# Minibinder variants against a DinB family protein

The target was a DinB family protein from Bacillaceae.

Target sequence: MNQTKLFQETLFHEMEVAVRTIKGLLEKVEESQWEYKPANNMRTLKELAQHLVAIPRTDLAILKESSEEEVHRLNNEIEGLNGYRELSDELEAGLSLLKDYMGNLDDETFLTKKTKAFYAEEGATQIQWLTEILTHMFHHRAQLFNYLKQLGQPVNMFDLY

Starting binder sequence: GPYYFEDYNDFLKKKNKLFEIYFDFYYKENYGGLGVSEKEYKDIYPYQYLKFSIFIVRLVEYKNGFDGDEELKKYFFDKALKDFLN

This is the structural model for those sequences.
Amino acid sequence: MNQTKLFQETLFHEMEVAVRTIKGLLEKVEESQWEYKPANNMRTLKELAQHLVAIPRTDLAILKESSEEEVHRLNNEIEGLNGYRELSDELEAGLSLLKDYMGNLDDETFLTKKTKAFYAEEGATQIQWLTEILTHMFHHRAQLFNYLKQLGQPVNMFDLY
Amino acid sequence: GPYYFEDYNDFLKKKNKLFEIYFDFYYKENYGGLGVSEKEYKDIYPYQYLKFSIFIVRLVEYKNGFDGDEELKKYFFDKALKDFLN
């Protein structure tokens, strides 16, 4: 297996772990807990969950150089998602789109093609984008895990692996 | 909205700065004084970036997510370190 395939397999495996574990955490949220926020300047659990499950689809749109207007339209659609089923379906759909896009790139394009976010001065390569999308997902998964602990839900290391 | 990226963007900048420091040490320790070709560098750098990025995010998870559970913190650190070294 060449090094590009190894990178992609590693990243997709970790993303599948992220998706599975994020869904497991979201399934634990009780109806009364969606409006919980740890502090006035933090997202509600609902807003955090919406942002988190949208990462694959939204970051994919951004890395493909979608306009700020298109990204705002996506964010508006995400704000309409309610409850475990809709959030879980969005996360799965977004991962599928991201895997299809990245998996169809030839090796040189994956390693070297730079695309630029509408808000950025410099572009990133597709492998950089995929790596940073994964770390973006893990960053907010950690926040979700902590929200659940603060709410008294029984979560531990097995919920993250 | 637009504020969704501010704390993550700051994290990302810090992570990338730490990676450059890490990579300088990695390169020196494993290739110190011996030249590597531009092709070899391109093969080494991205793989180390991926491994390091996963390692750092796993460490941030332990710091931000596991208050008061020292056994879980240790487990996550040991696992993150093992994954990073392999």

All structures and binding outcomes here were predicted by computation, and none was measured.

## 1. Tyr75 to Glu

The predicted change in binding for Tyr75 to Glu was a decrease from the starting design, which remained the parent. Tyr75, in binder helix 3, had no steady target contact, and the variant could not be placed confidently on the target. The contacts therefore did not explain the loss.

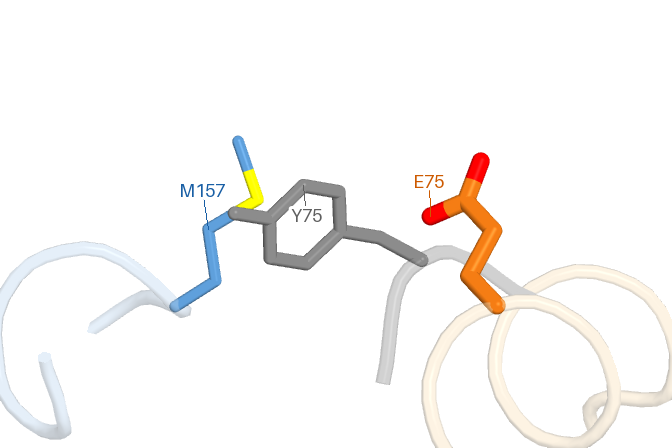
Tyr75 to Glu, overlaid on the parent's pose near target Met157, with the old side chain gray, the new one orange and the target's residues blue. Each close-up shows one of several predicted models, with close polar atoms joined by dashes; some don't hold up in repeat predictions, and the text doesn't count them.

## 2. Pro46 to Asn

The Pro46 to Asn variant was predicted to gain affinity by a large margin and became the parent. In binder helix 2, Pro46 had rested against target Phe7. Asn46 kept that contact and added target Ile127, while binder Tyr49 reached target Gln128. Proline lacks a backbone amide hydrogen and constrains a helix, so its removal may have let this segment settle better.

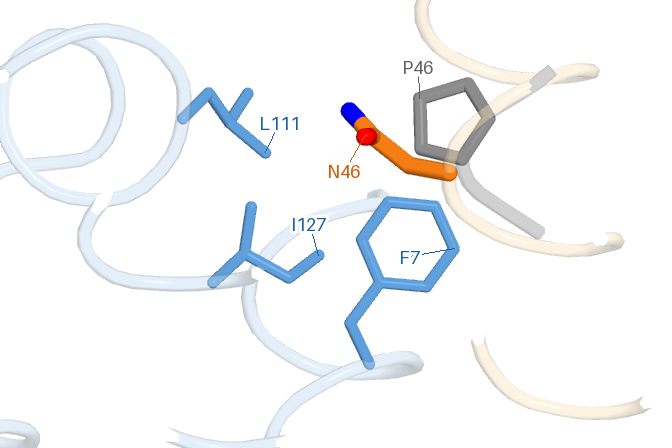
Pro46 to Asn, with target Phe7, Leu111 and Ile127.

## 3. Phe5 to Asp

With Phe5 to Asp, interaction with the target was predicted to be favoured, and the edit was kept. Phe5, in a binder loop, had no consistent partner, whereas Asp5 hydrogen-bonded to target His51 and His140. A small carboxylate that accepts hydrogen bonds plausibly suited this polar patch better than a phenyl ring.

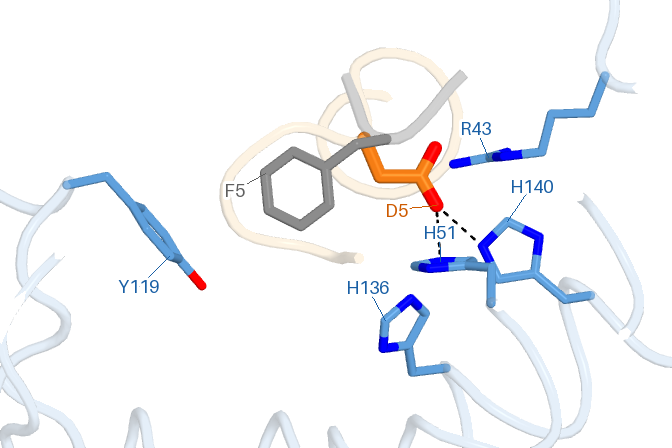
Phe5 to Asp, with target Arg43, His51, His136 and His140.

## 4. Phe76 to Tyr

Phe76 to Tyr was modelled as probably indistinguishable from the parent and was not kept. In binder helix 3, Phe76 lay against target Met157, Phe158 and Tyr161, of which Tyr76 retained only Tyr161. The lost packing apparently mattered little.

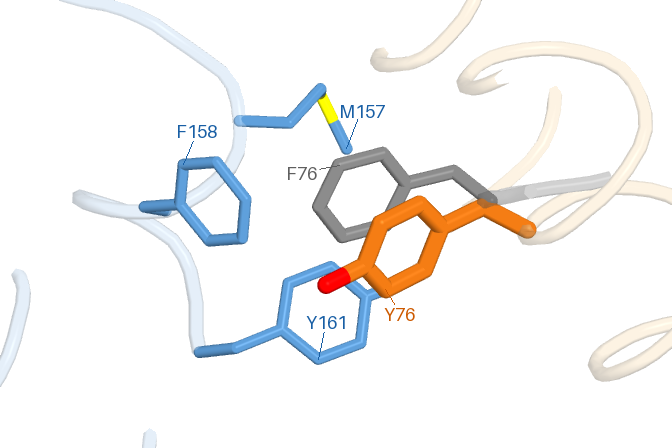
Phe76 to Tyr, with target Met157, Phe158 and Tyr161.

## 5. Gly1 to Ser and Phe66 to Thr

The computed reading on Gly1 to Ser with Phe66 to Thr was a probable gain in affinity, and both were carried forward. At the binder's N terminus, Ser1 grazed target Arg43 and His51, where glycine had made no steady contact. In helix 2, Thr66 only brushed target Met157, against which Phe66 had packed. These faint contacts did not explain the gain, and neither edit could be credited alone.

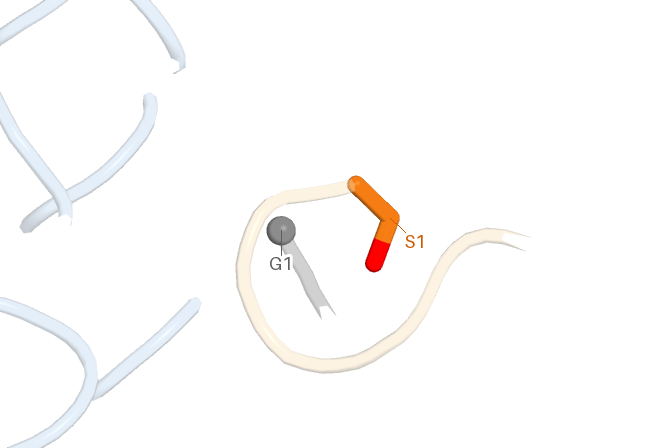
Gly1 to Ser, with the parent overlaid on the new pose and no target residue near enough to draw.

## 6. Tyr8 to Phe

For Tyr8 to Phe, predicted binding decreased, so tyrosine stayed. In binder helix 1, either ring lay against target Thr135, His136 and His139. Only tyrosine, however, hydrogen-bonded to target Thr135 and the backbone of Glu132 and His136. Its hydroxyl, absent in phenylalanine, probably anchored the ring on this target helix.

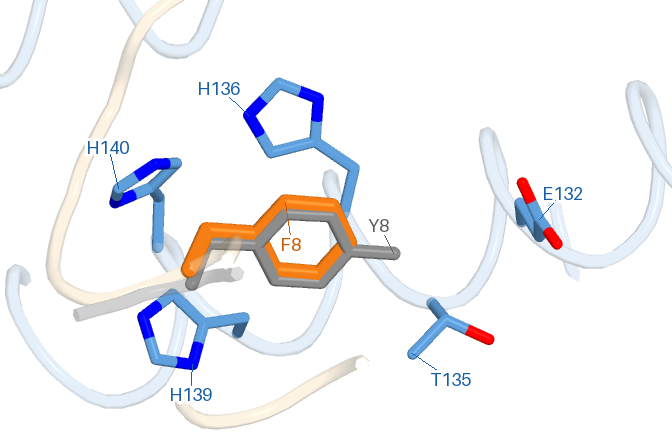
Tyr8 to Phe, with target Glu132, Thr135, His136 and His139.

## 7. Asp43 to Lys

The Asp43 to Lys variant was predicted to lose affinity and was dropped. Asp43, in binder helix 2, only skimmed target Phe7 and Leu111, while Lys43 leaned on target Gln3. Binder Tyr47 also lost contact with target Leu6. The charge reversal may have been unfavourable, but the contacts offered no clear cause.

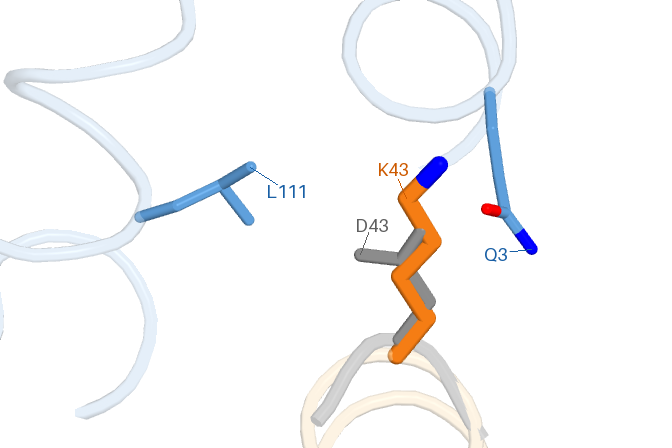
Asp43 to Lys, with target Gln3 and Leu111.

## 8. Glu61 to Asp

With Glu61 to Asp, the modelled interaction was favoured, and this variant became the parent. Glu61, in binder helix 2, had packed against target Leu160. Asp61 kept this, formed a salt bridge with target Arg141, and both touched and hydrogen-bonded to target Tyr161. Elsewhere, binder Asp7 paired with target Arg43, and binder Arg58 hydrogen-bonded to target Tyr161. Shortening the side chain by a methylene seemingly placed the same charge better.

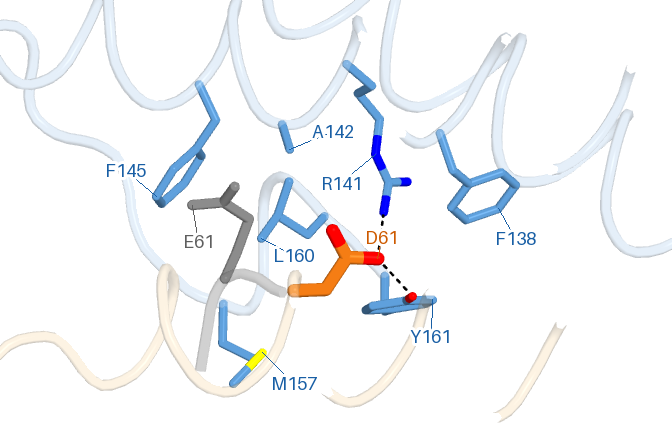
Glu61 to Asp, with target Arg141, Leu160 and Tyr161.

## 9. Asn64 to Tyr

Asn64 to Tyr was predicted to bind about as tightly as the parent and was set aside. In binder helix 2, both residues touched target Phe145 and hydrogen-bonded through their backbone to target Lys149. The ring added packing against target Ala142 and Asn146 without evident benefit.

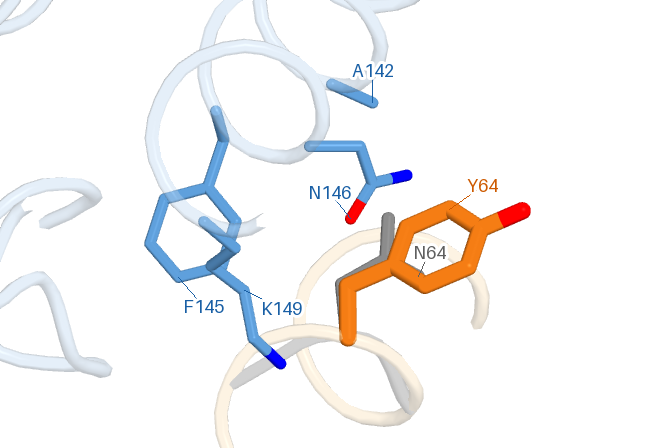
Asn64 to Tyr, with target Ala142, Phe145, Asn146 and Lys149.

## 10. Val57 to Glu and Asp61 to Val

The computed reading on Val57 to Glu with Asp61 to Val was a probable loss in affinity, and neither helix 2 edit was kept. Glu57 retained valine's contacts with target Thr135 and Phe138 and added a hydrogen bond to His139. Val61 lay against target Phe145, Met157 and Leu160 but gave up the polar links to Arg141 and Tyr161. Losing those links or placing a charge beside target Phe138 could have been costly, but the effects could not be separated.

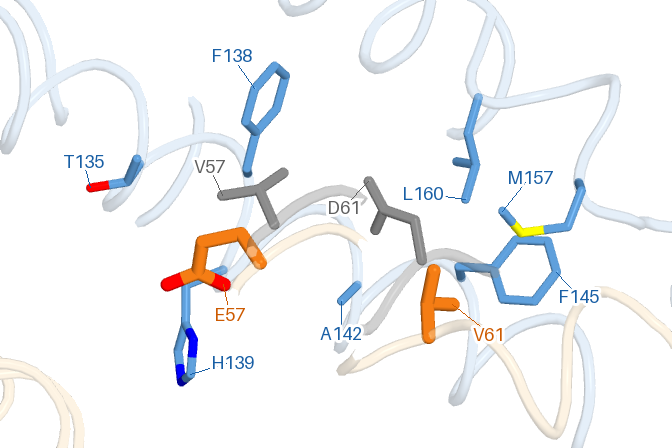
Val57 to Glu and Asp61 to Val, with the parent overlaid on the new pose, near target Thr135, Phe138, His139, Phe145 and Leu160.

## 11. Tyr3 to Leu

For Tyr3 to Leu, essentially no change in binding was predicted, and the parent stood. In the binder's N-terminal loop, Tyr3 touched target Val71, Phe118 and Tyr119, whereas Leu3 touched target Glu68 and Phe118. A smaller hydrophobic side chain appeared sufficient.

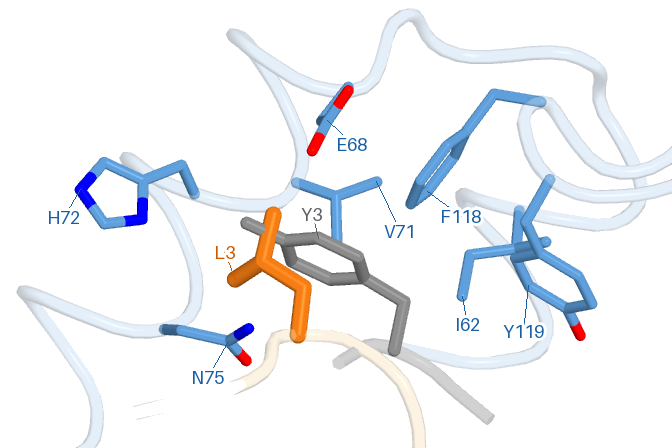
Tyr3 to Leu, with target Glu68, Val71, Phe118 and Tyr119.

## 12. Arg58 to Lys

The Arg58 to Lys variant was predicted to keep its affinity and was not adopted. In binder helix 2, lysine preserved the salt bridge to target Glu14 and the packing against target Tyr161, but not the hydrogen bond to that tyrosine. The positive charge may have mattered more than that bond.

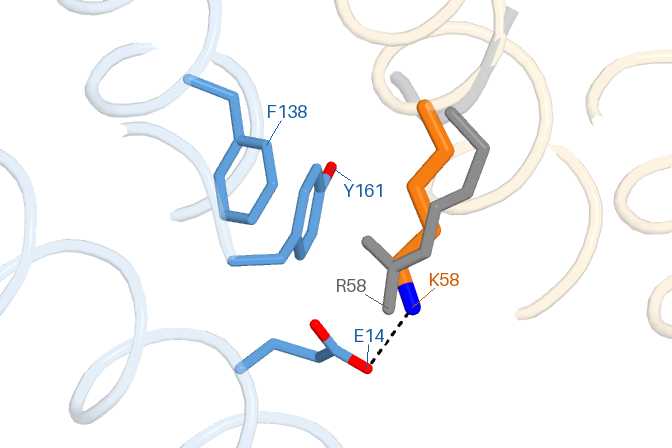
Arg58 to Lys, with target Glu14, Phe138 and Tyr161.

## 13. Leu12 to Ile

With Leu12 to Ile, the modelled interaction was essentially unaffected, and leucine stayed. Leu12, in binder helix 1, rested on target Glu132, while Ile12 only grazed target Thr135. Binder Tyr8 lost its hydrogen bond to the backbone of target His136, but binder Lys15 reached target Thr135, perhaps compensating.

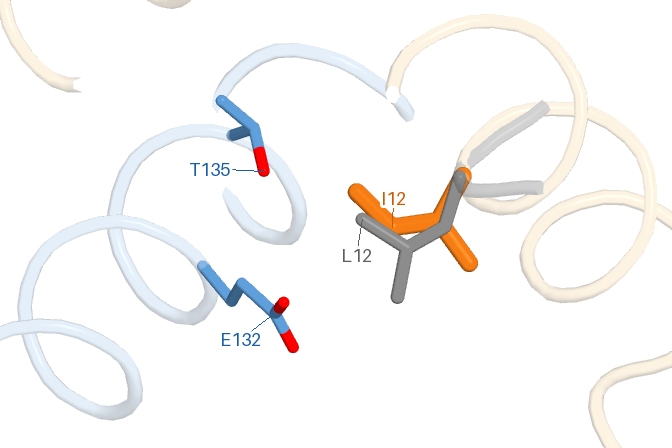
Leu12 to Ile, with target Glu132 and Thr135.

## 14. Asn46 to Met

Asn46 to Met was modelled as probably neither tighter nor looser than the parent, which was retained. Met46 kept the contact with target Ile127 and exchanged target Phe7 for Gln128. That such different side chains fared alike suggested that the earlier gain came from removing proline or reaching Ile127, rather than from asparagine's amide.

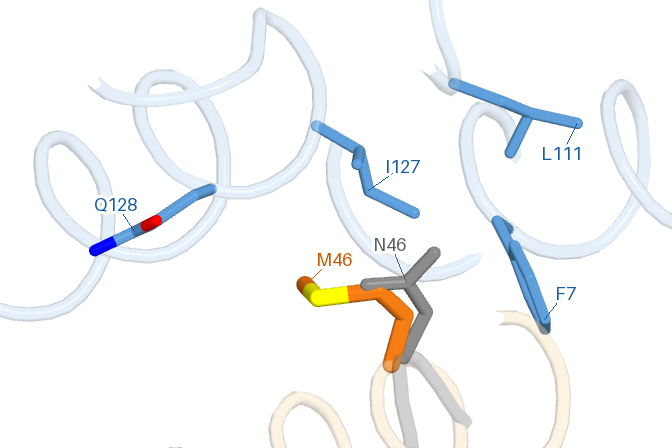
Asn46 to Met, with target Phe7, Ile127 and Gln128.

## 15. Leu12 to His

The computed reading on Leu12 to His was probably no real difference, and leucine again stayed. His12 packed against target Glu132 as leucine had, and also hydrogen-bonded to it. The new bond may only have repaid the cost of displacing water.

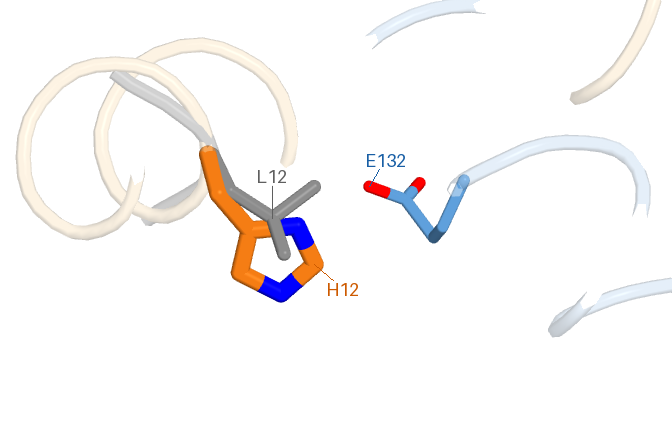
Leu12 to His, with target Glu132.

## 16. Ser1 to Asn

For Ser1 to Asn, the predicted change in binding was negligible, and the edit was not kept. Neither residue held a steady target contact in these models, consistent with a loosely engaged binder terminus.

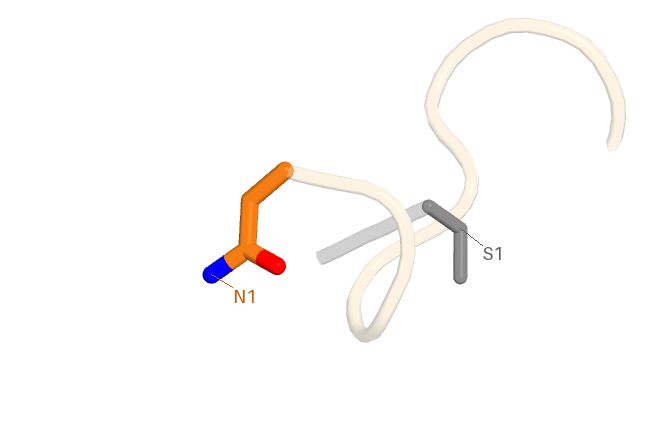
Ser1 to Asn, with the parent overlaid on the new pose and no target residue near enough to draw.

## 17. Tyr4 to Arg

The Tyr4 to Arg variant was expected to keep its affinity and did not replace the parent. Tyr4, in the binder's N-terminal loop, lay against target Tyr119, which Arg4 scarcely reached. This aromatic contact seemed dispensable.

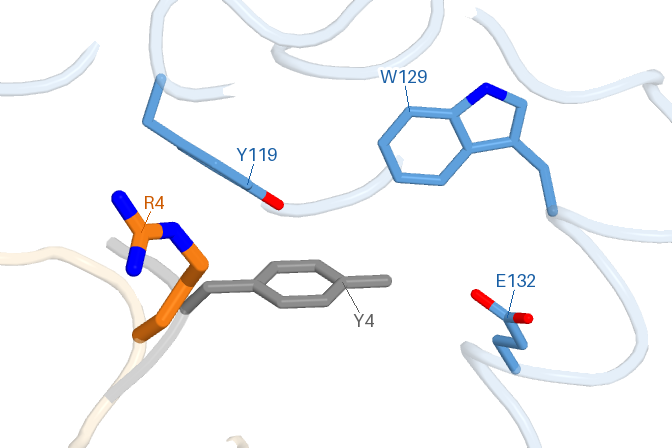
Tyr4 to Arg, with target Tyr119, Trp129 and Glu132.

## The best design and what the target favoured

The best design carried Gly1 to Ser, Phe5 to Asp, Pro46 to Asn, Glu61 to Asp and Phe66 to Thr. It was predicted to bind far better than the start, with a confidently modelled interface.

Final binder sequence: SPYYDEDYNDFLKKKNKLFEIYFDFYYKENYGGLGVSEKEYKDIYNYQYLKFSIFIVRLVDYKNGTDGDEELKKYFFDKALKDFLN

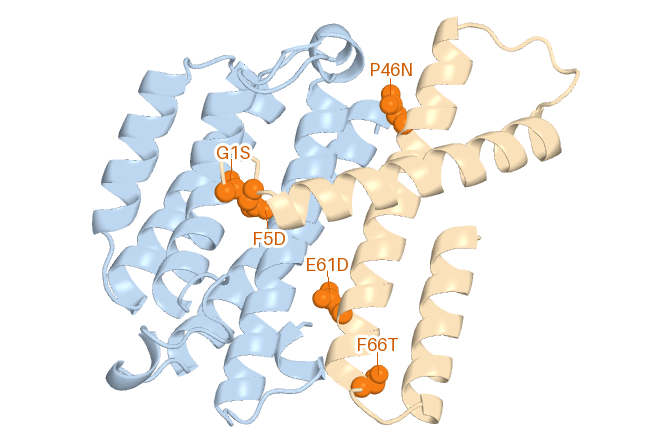
The final complex, with the target pale blue, the binder pale orange and side chains that differ from the start as orange spheres.

The predictions favoured well-placed polar groups facing the target's histidine-rich patch. Binder Asp5 engaged target Arg43, His51, His136 and His140, with binder Asp7 alongside, and position 8 did better with tyrosine's hydroxyl. In binder helix 2, they favoured Asn or Met over proline at 46, and a short acidic side chain at 61 facing target Arg141 and Tyr161. Either Arg or Lys at 58 paired with target Glu14. Hydrophobic packing came from binder Tyr47 and Leu50 around target Phe7 and from binder Val57 against target Phe138, although none of these was edited alone.

The predictions disfavoured binder Phe8, Lys43, Glu75 and the combination of Glu57 with Val61. Binder positions 1, 3, 4, 12, 64 and 76 tolerated the single edits tried, and extra contacts at 12 or 64 brought no predicted gain in affinity.